# Shaping a minibinder against methanogenesis marker 6 protein

A phenylalanine on a β-strand is the only aromatic residue at this site on methanogenesis marker 6 protein, the target. Beside it runs a helix that mixes aliphatic side chains with charged ones.

Target sequence: MGIETRVIVISPDSEITPEQLKSRLLALISEDKSMASSDVIVKETCFGALIEGEGQKLRVIVEAVRVIDTNGIFSKVRGFPIGDPRICRATRKGGPRPGFHQLELESRLLPAVRKALDKI

Starting minibinder, 74 residues: SPEELEAAENRYVTLMDAKQFREAIATIDRIMRLLRKLGFPQGIVDRFQDLRKDVEKLAGISERMNAAGIPFNQ

Modelled complex:
């Protein structure tokens, strides 16, 4: 069980903002004594947030935060740590950061995903 | 393709409205395959897996009621 980075994506039809998501994440981290604030890093993004820390703890935090919009907030493992120089070097040659087009695709299709998930 | 995913999602909604639960389950399986192929977050696939379990319960109830001659009206 090692350090991982996760991308959290908010569906564009959600009422939750990246600021609200970050605020809830920080509250969840502060509520859990086993998760000292130095153990988990949270950064706001255009699509939601990045979080970094011990993988099992991140999965717990992500599932807890998703309850604010269960079918409008999702996460996946990111291939690089927050601040990895390799990511910075890729963006310095121009063009979007790695994975931007994939996040753009996901954002476009998430409302339809919600429609299906809400139908029971 | 993204178009296939959206079409499958719409088909699922239609099948659920028609209470065709076994066909809806098969469509959920197709949706999960398409989500994985398109690289969507695993959390979305996991939610469809949970949805699938719920629809399986509805399918079982519907089939038992039909076998007993009772229309399913949920």
């Amino acid at each position: 069980m090692g350090i991982e980075t996760r991308v959290i994506v908010i569906s564009p039809d959600s009422e939750i903002t990246p600021e609200q998501l970050k605020s809830r994440l920080l509250a969840l981290i502060s509520e859990d004594k086993s998760m000292a604030s130095s153990d988990v890093i949270v950064k706001e993004t255009c699509f939601g947030a990045l979080i970094e820390g011990e993988g099992q703890k991140l999965r717990v935090i992500v599932e807890a935060v998703r309850v604010i919009d269960t079918n409008g907030i999702f996460s996946k493992v990111r291939g690089f740590p927050i601040g990895d120089p390799r990511i910075c070097r890729a963006t310095r040659k121009g063009g979007p950061r790695p994975g931007f087009h994939q996040l753009e695709l996901e954002s476009r299709l998430l409302p339809a995903v919600r429609k299906a998930l809400d139908k029971i | 393709s993204p178009e296939e995913l959206e079409a499958a999602e719409n088909r699922y909604v239609t099948l659920m409205d028609a209470k065709q639960f076994r066909e809806a389950i098969a469509t959920i399986d197709r949706i999960m395959r398409l989500l994985r192929k398109l690289g969507f977050p695993q959390g979305i696939v996991d939610r469809f897996q949970d949805l699938r379990k719920d629809v399986e319960k509805l399918a079982g109830i519907s089939e038992r009621m039909n076998a007993a001659g009772i229309p399913f009206n949920q």

Every effect described here comes from comparing how modelled interfaces score, so structures and outcomes alike are computed, not measured. Each design makes one substitution in the parent sequence, meaning the best binder sequence up to that point.

## 1. E9M

E9, in the binder's first helix, lies against target residues A112, V113 and A116. Replacing it with methionine gives a better predicted binder, and E9M is carried forward.

M9 touches the same residues. Elsewhere, binder E6 reaches target L109, and binder I44 takes over from F48 in contacting target V113. This nonpolar patch probably accepts methionine more readily than a carboxylate, which is costly to remove from water.

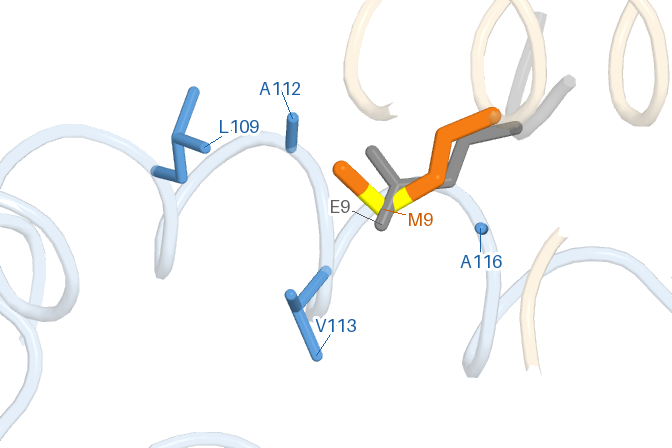
E9M beside target L109, A112, V113 and A116, with the old side chain in gray, the new one in orange and target residues in blue. The close-ups each come from a single predicted structure, whose polar contacts are dashed; only those that persist from model to model count as bonds in the text.

## 2. D54L

Leucine replaces D54, a residue of the binder's third helix that touches target I120. The score is essentially unchanged, so the parent sequence stays.

L54 also meets I120, but binder L58 loses its contact there. One nonpolar contact may simply displace another.

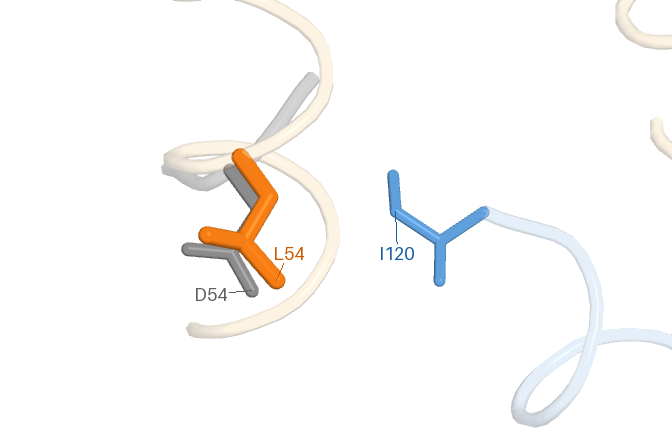
D54L beside target I120.

## 3. L58M

One turn along, binder L58 rests on target I120 and is changed to methionine. The design is level with the parent sequence and is not kept.

M58 maintains the contact, suggesting that either nonpolar side chain serves here.

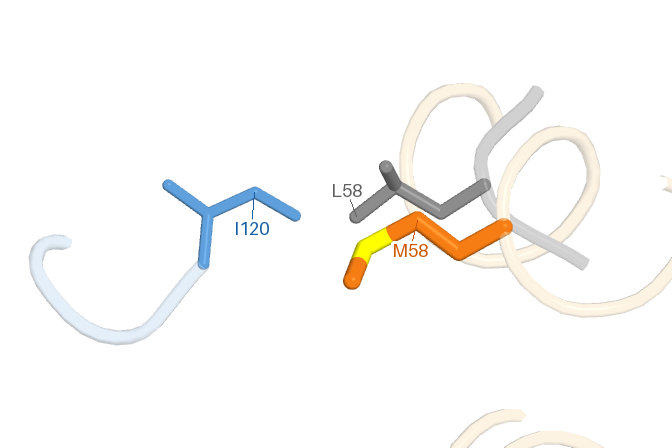
L58M with target I120.

## 4. E6W

Binder E6, which contacts target L109 from the first helix, becomes tryptophan. This design is inferior by the score and is set aside.

W6 reaches target A112 as well as L109, while binder F40 loses touch with target L105. The bulky ring may disturb the neighbouring packing enough to outweigh what it adds.

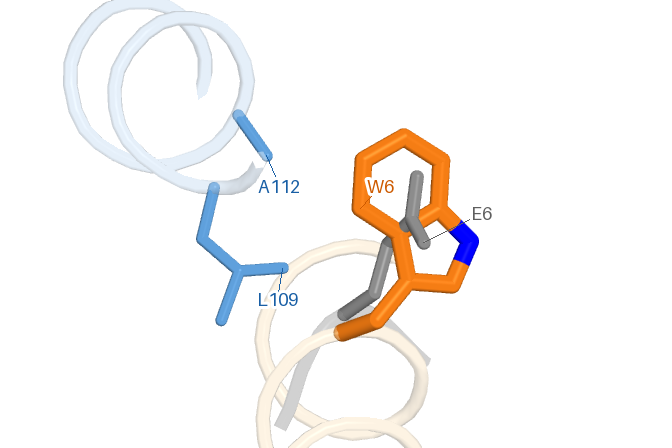
E6W next to target L109 and A112.

## 5. I44K

I44 extends from the binder's third helix to target F74 and V113, spanning strand and helix. Lysine in its place makes a far poorer predicted binder, so isoleucine stays.

The complex can no longer be modelled reliably, leaving no new contacts to interpret. A likely cause is the cost of burying a charge between hydrophobic side chains.

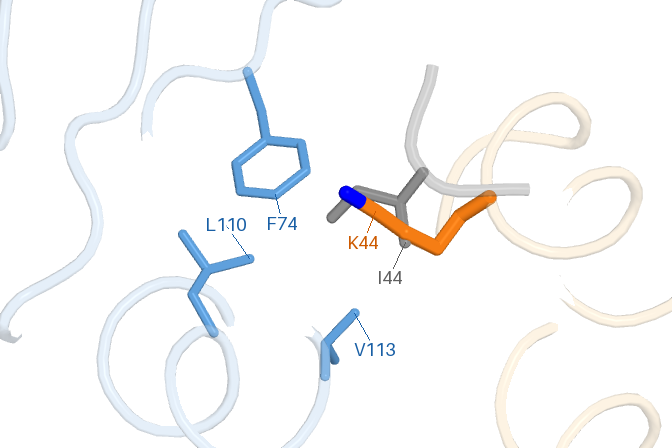
I44K with target F74, L110 and V113.

## 6. A7E

Glutamate replaces A7, a first-helix binder residue with no consistent target contact. The score hardly moves, and the parent sequence is retained.

E7 does not engage the target either, which probably explains why the added charge is tolerated.

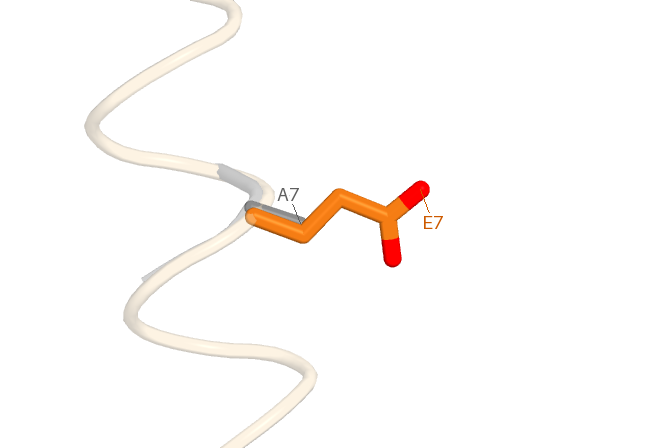
A7E, with no target residue near enough to be drawn.

## 7. L58V

Binder L58, in contact with target I120, is now shortened to valine. Predicted binding is about the same, and leucine stays.

V58 only grazes I120. Together with L58M, this suggests that the contact contributes little.

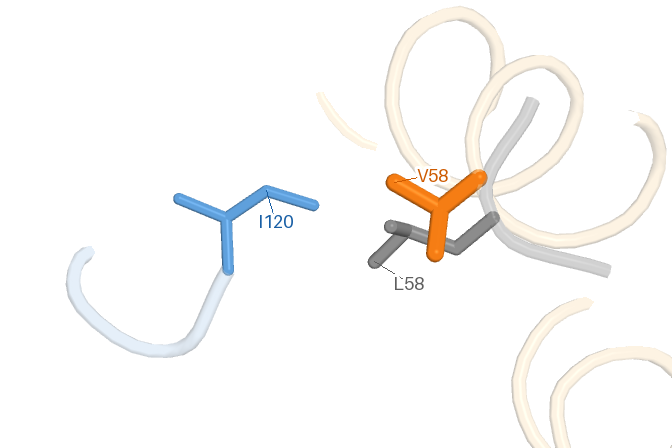
L58V near target I120.

## 8. D17W

In the binder's first helix, D17 forms a salt bridge with target K119. Substituting tryptophan leaves the design comparable by the score, and it is not adopted.

W17 lies against K119 without pairing charges. Packing may compensate for the lost bridge, or the bridge may be worth little to begin with.

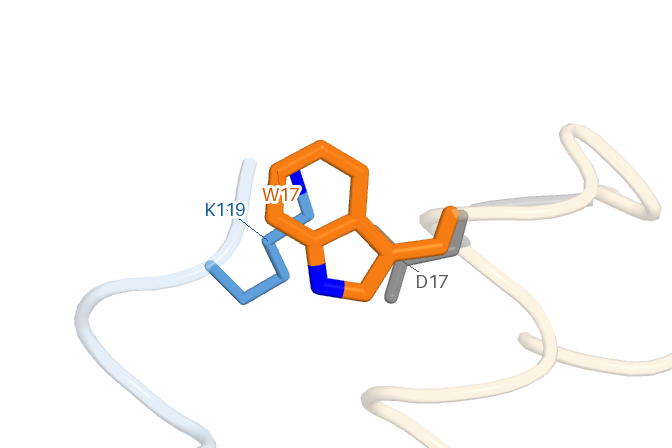
D17W beside target K119.

## 9. F40R

F40, in the loop between the binder's second and third helices, covers target L105, E106 and L109. With arginine there, the design is a poorer predicted binder and is dropped.

R40 keeps E106 and L109 but not L105. Binder P2 and P41 part from target L105 and F74, respectively, and the backbone of binder L38 loses its hydrogen bond to target Q102. Although binder R47 gains one to the backbone of target T70, the phenyl ring seems to seat the loop better on this leucine-rich surface.

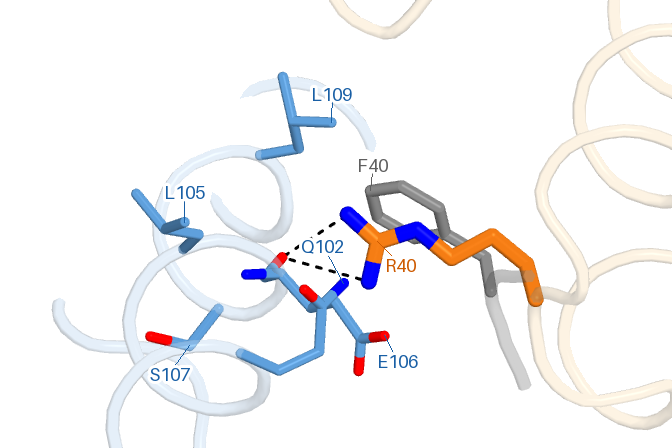
F40R among target Q102, L105, E106 and L109.

## 10. G43D

G43, in the binder's third helix, only brushes target F74 and S75. Changing it to aspartate is superior by the score, and G43D joins E9M in the parent sequence.

D43 rests against target F74 and R66, forms a salt bridge with R66 and hydrogen-bonds to the S75 backbone. These gains apparently outweigh the nearby negative charge of target E63. Replacing a flexible glycine may also steady the helix.

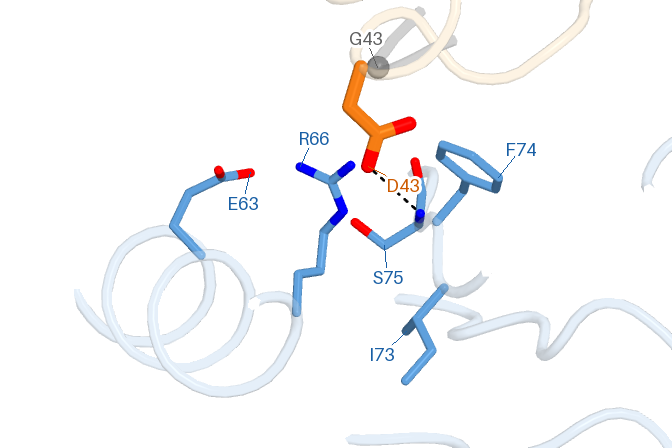
G43D with target E63, R66, F74 and S75.

## 11. Y12E

From the binder's first helix, Y12 lies across target A116 and K119 and hydrogen-bonds to the K119 backbone. Glutamate here yields a poorer predicted binder, so tyrosine stays.

E12 retains only A116, which binder V13 now touches too. No salt bridge with K119 appears, and the lost ring packing and hydrogen bond probably account for the decline.

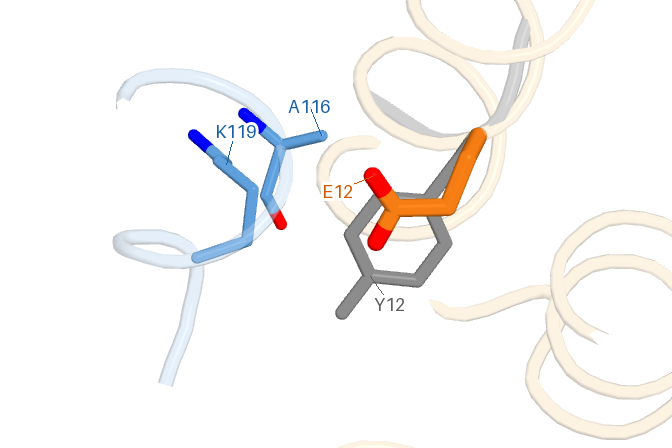
Y12E beside target A116 and K119.

## 12. F48G

Binder F48 sits on target A116 and L117 from the third helix and is replaced by glycine. By the score, the result is inferior to the parent sequence, which stands.

G48 makes only a glancing contact with L117. Removing the ring probably leaves a gap in the hydrophobic interface, and glycine may loosen the helix as well.

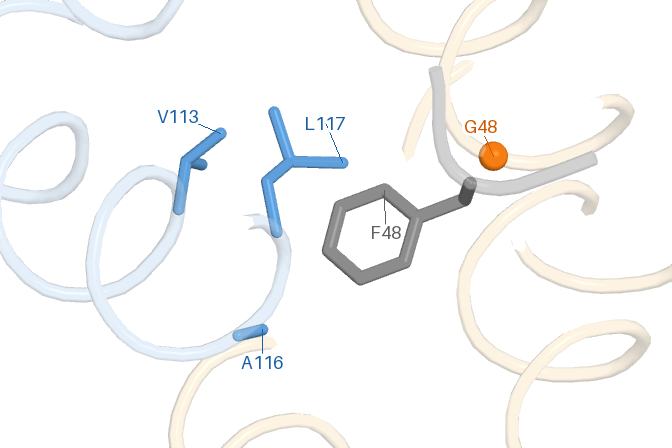
F48G opposite target V113, A116 and L117.

## 13. Y12D

Binder Y12, the partner of target A116 and K119, is this time changed to aspartate. The design is far inferior by the score and is discarded.

No dependable binding arrangement emerges. Aspartate shares glutamate's charge but has less reach and suits helices less well, which may explain the larger loss.

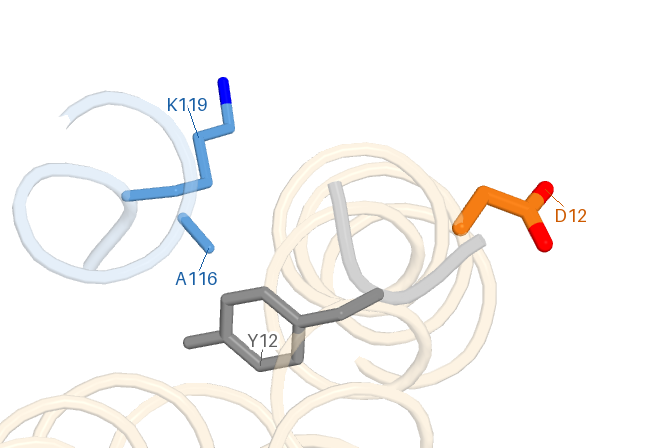
Y12D laid onto the pose of the parent sequence, with target A116 and K119.

## 14. P41S

P41, in the binder's loop, contacts target F74, K76 and E106. Serine at this position makes a better predicted binder, and the parent sequence becomes E9M/P41S/G43D.

S41 keeps K76 and hydrogen-bonds to the backbone of target S75. Binder R47 gains a hydrogen bond to the backbone of target I73, and binder F48 regains target V113, although binder D43 loses its packing and salt bridge with target R66. The hydroxyl, perhaps helped by a more flexible loop, appears to fit the strand's polar backbone better than proline does.

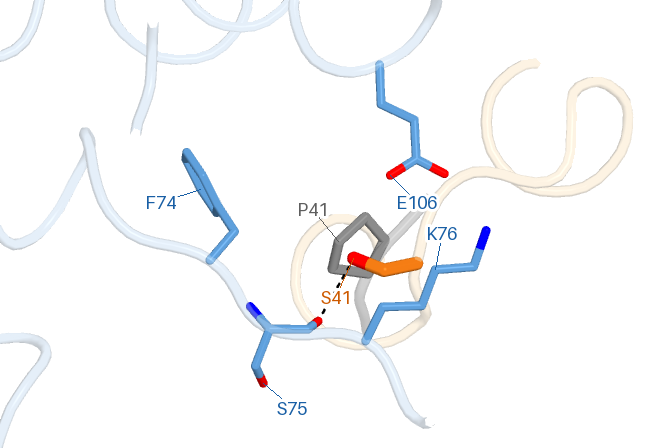
P41S with target F74, S75, K76 and E106.

## 15. D54K

Lysine reverses the charge of binder D54, next to target I120. The design is neither superior nor inferior by the score and is not carried forward.

K54 still touches I120. With aspartate, leucine and lysine all tolerated, this position seems to have little chemical preference.

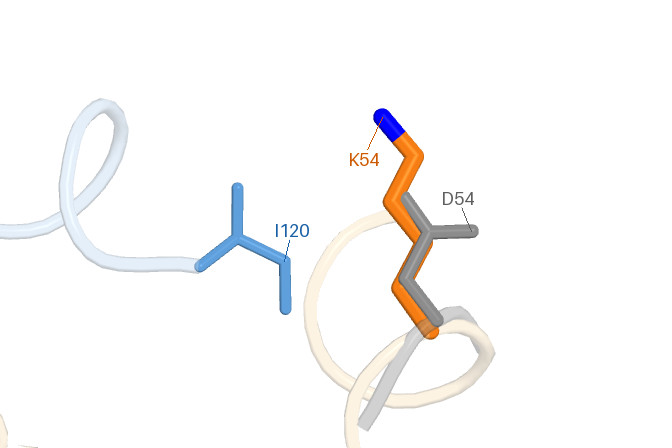
D54K beside target I120.

## 16. D43L

Binder D43 now touches target F74 and hydrogen-bonds to the S75 backbone. Exchanging it for leucine produces a poorer predicted binder, so aspartate stays.

L43 lies against S75, but its side chain cannot hydrogen-bond. Binder G39 and R47 also lose their hydrogen bonds to target Q102 and T70, respectively, and binder S41 leaves target K76. Since the R66 salt bridge is already absent from the parent sequence, aspartate's advantage probably lies in its bond to the backbone.

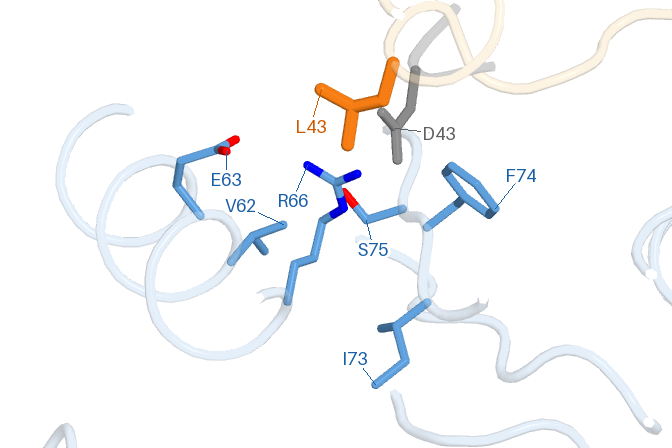
D43L near target R66, I73, F74 and S75.

## 17. Q49E

Q49, in the binder's third helix, has no persistent contact with the target and becomes glutamate. The two sequences score alike, and glutamine is retained.

E49 likewise finds no steady partner, presumably because it lies outside the interface.

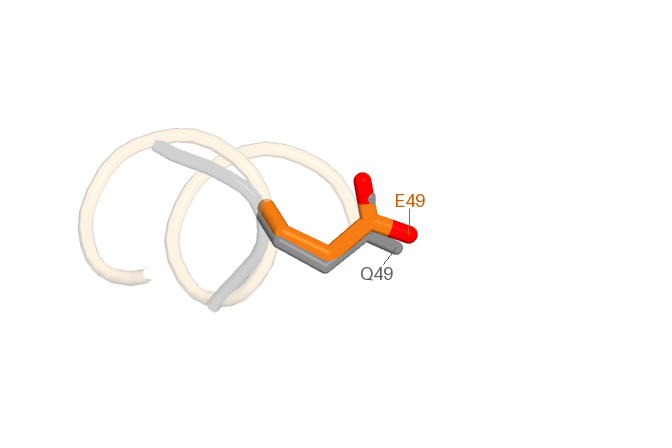
Q49E, with no target residue within drawing distance.

## 18. D17E

Binder D17, paired with target K119, is lengthened to glutamate. Predicted binding shows no appreciable change, and the parent sequence stands.

E17 preserves the salt bridge and adds packing against K119. As tryptophan is also tolerated, the exact way this position meets the lysine seems to matter little.

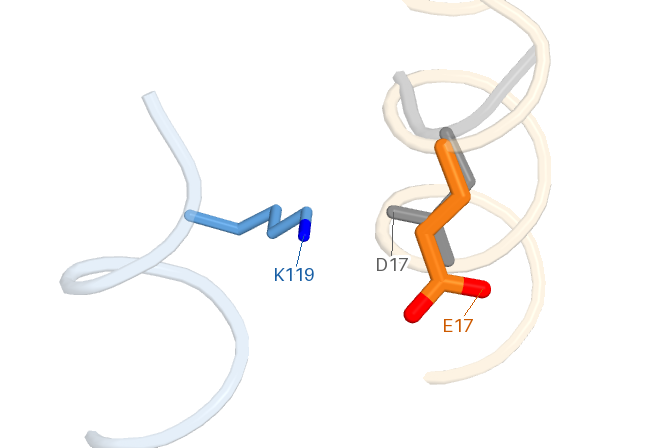
D17E beside target K119.

## What the predictions favor

The best design overall is E9M/P41S/G43D. It is a far better predicted binder than the starting sequence, and its interface is modelled with confidence.

Final sequence: SPEELEAAMNRYVTLMDAKQFREAIATIDRIMRLLRKLGFSQDIVDRFQDLRKDVEKLAGISERMNAAGIPFNQ

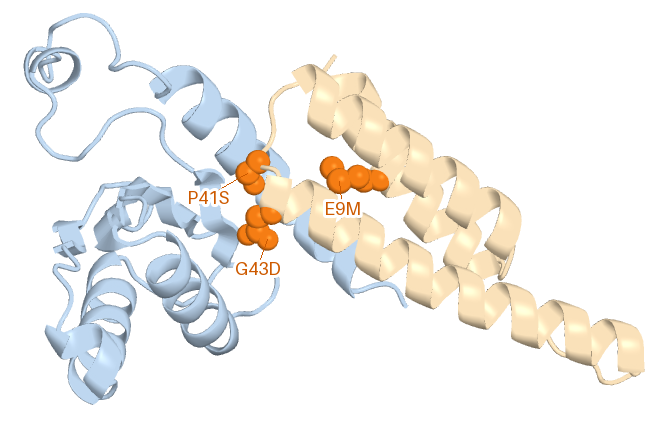
The final complex, with the target in pale blue, the binder in pale orange and the side chains of E9M/P41S/G43D as orange spheres.

Along the target's helix, from L105 to L117, and at neighbouring F74, the predictions favor nonpolar side chains: methionine at binder position 9, phenylalanine at 40 and 48, and isoleucine at 44. At binder position 12 they favor tyrosine, which both covers target A116 and hydrogen-bonds to the K119 backbone.

Along the target's strand, they favor small polar side chains that bond to the backbone. Serine at binder position 41 and aspartate at 43 both engage target S75. Binder R47 adds bonds to target T70 and I73, though no substitution tests its contribution.

The changes to avoid are a positive charge at binder position 40 or 44, an acid at 9 or 12, tryptophan at 6, leucine at 43 and glycine at 48, with I44K and Y12D predicted to be especially costly. Binder positions 17, 54 and 58 at the rim, and 7 and 49 away from the target, tolerate the substitutions tried but offer no predicted gain.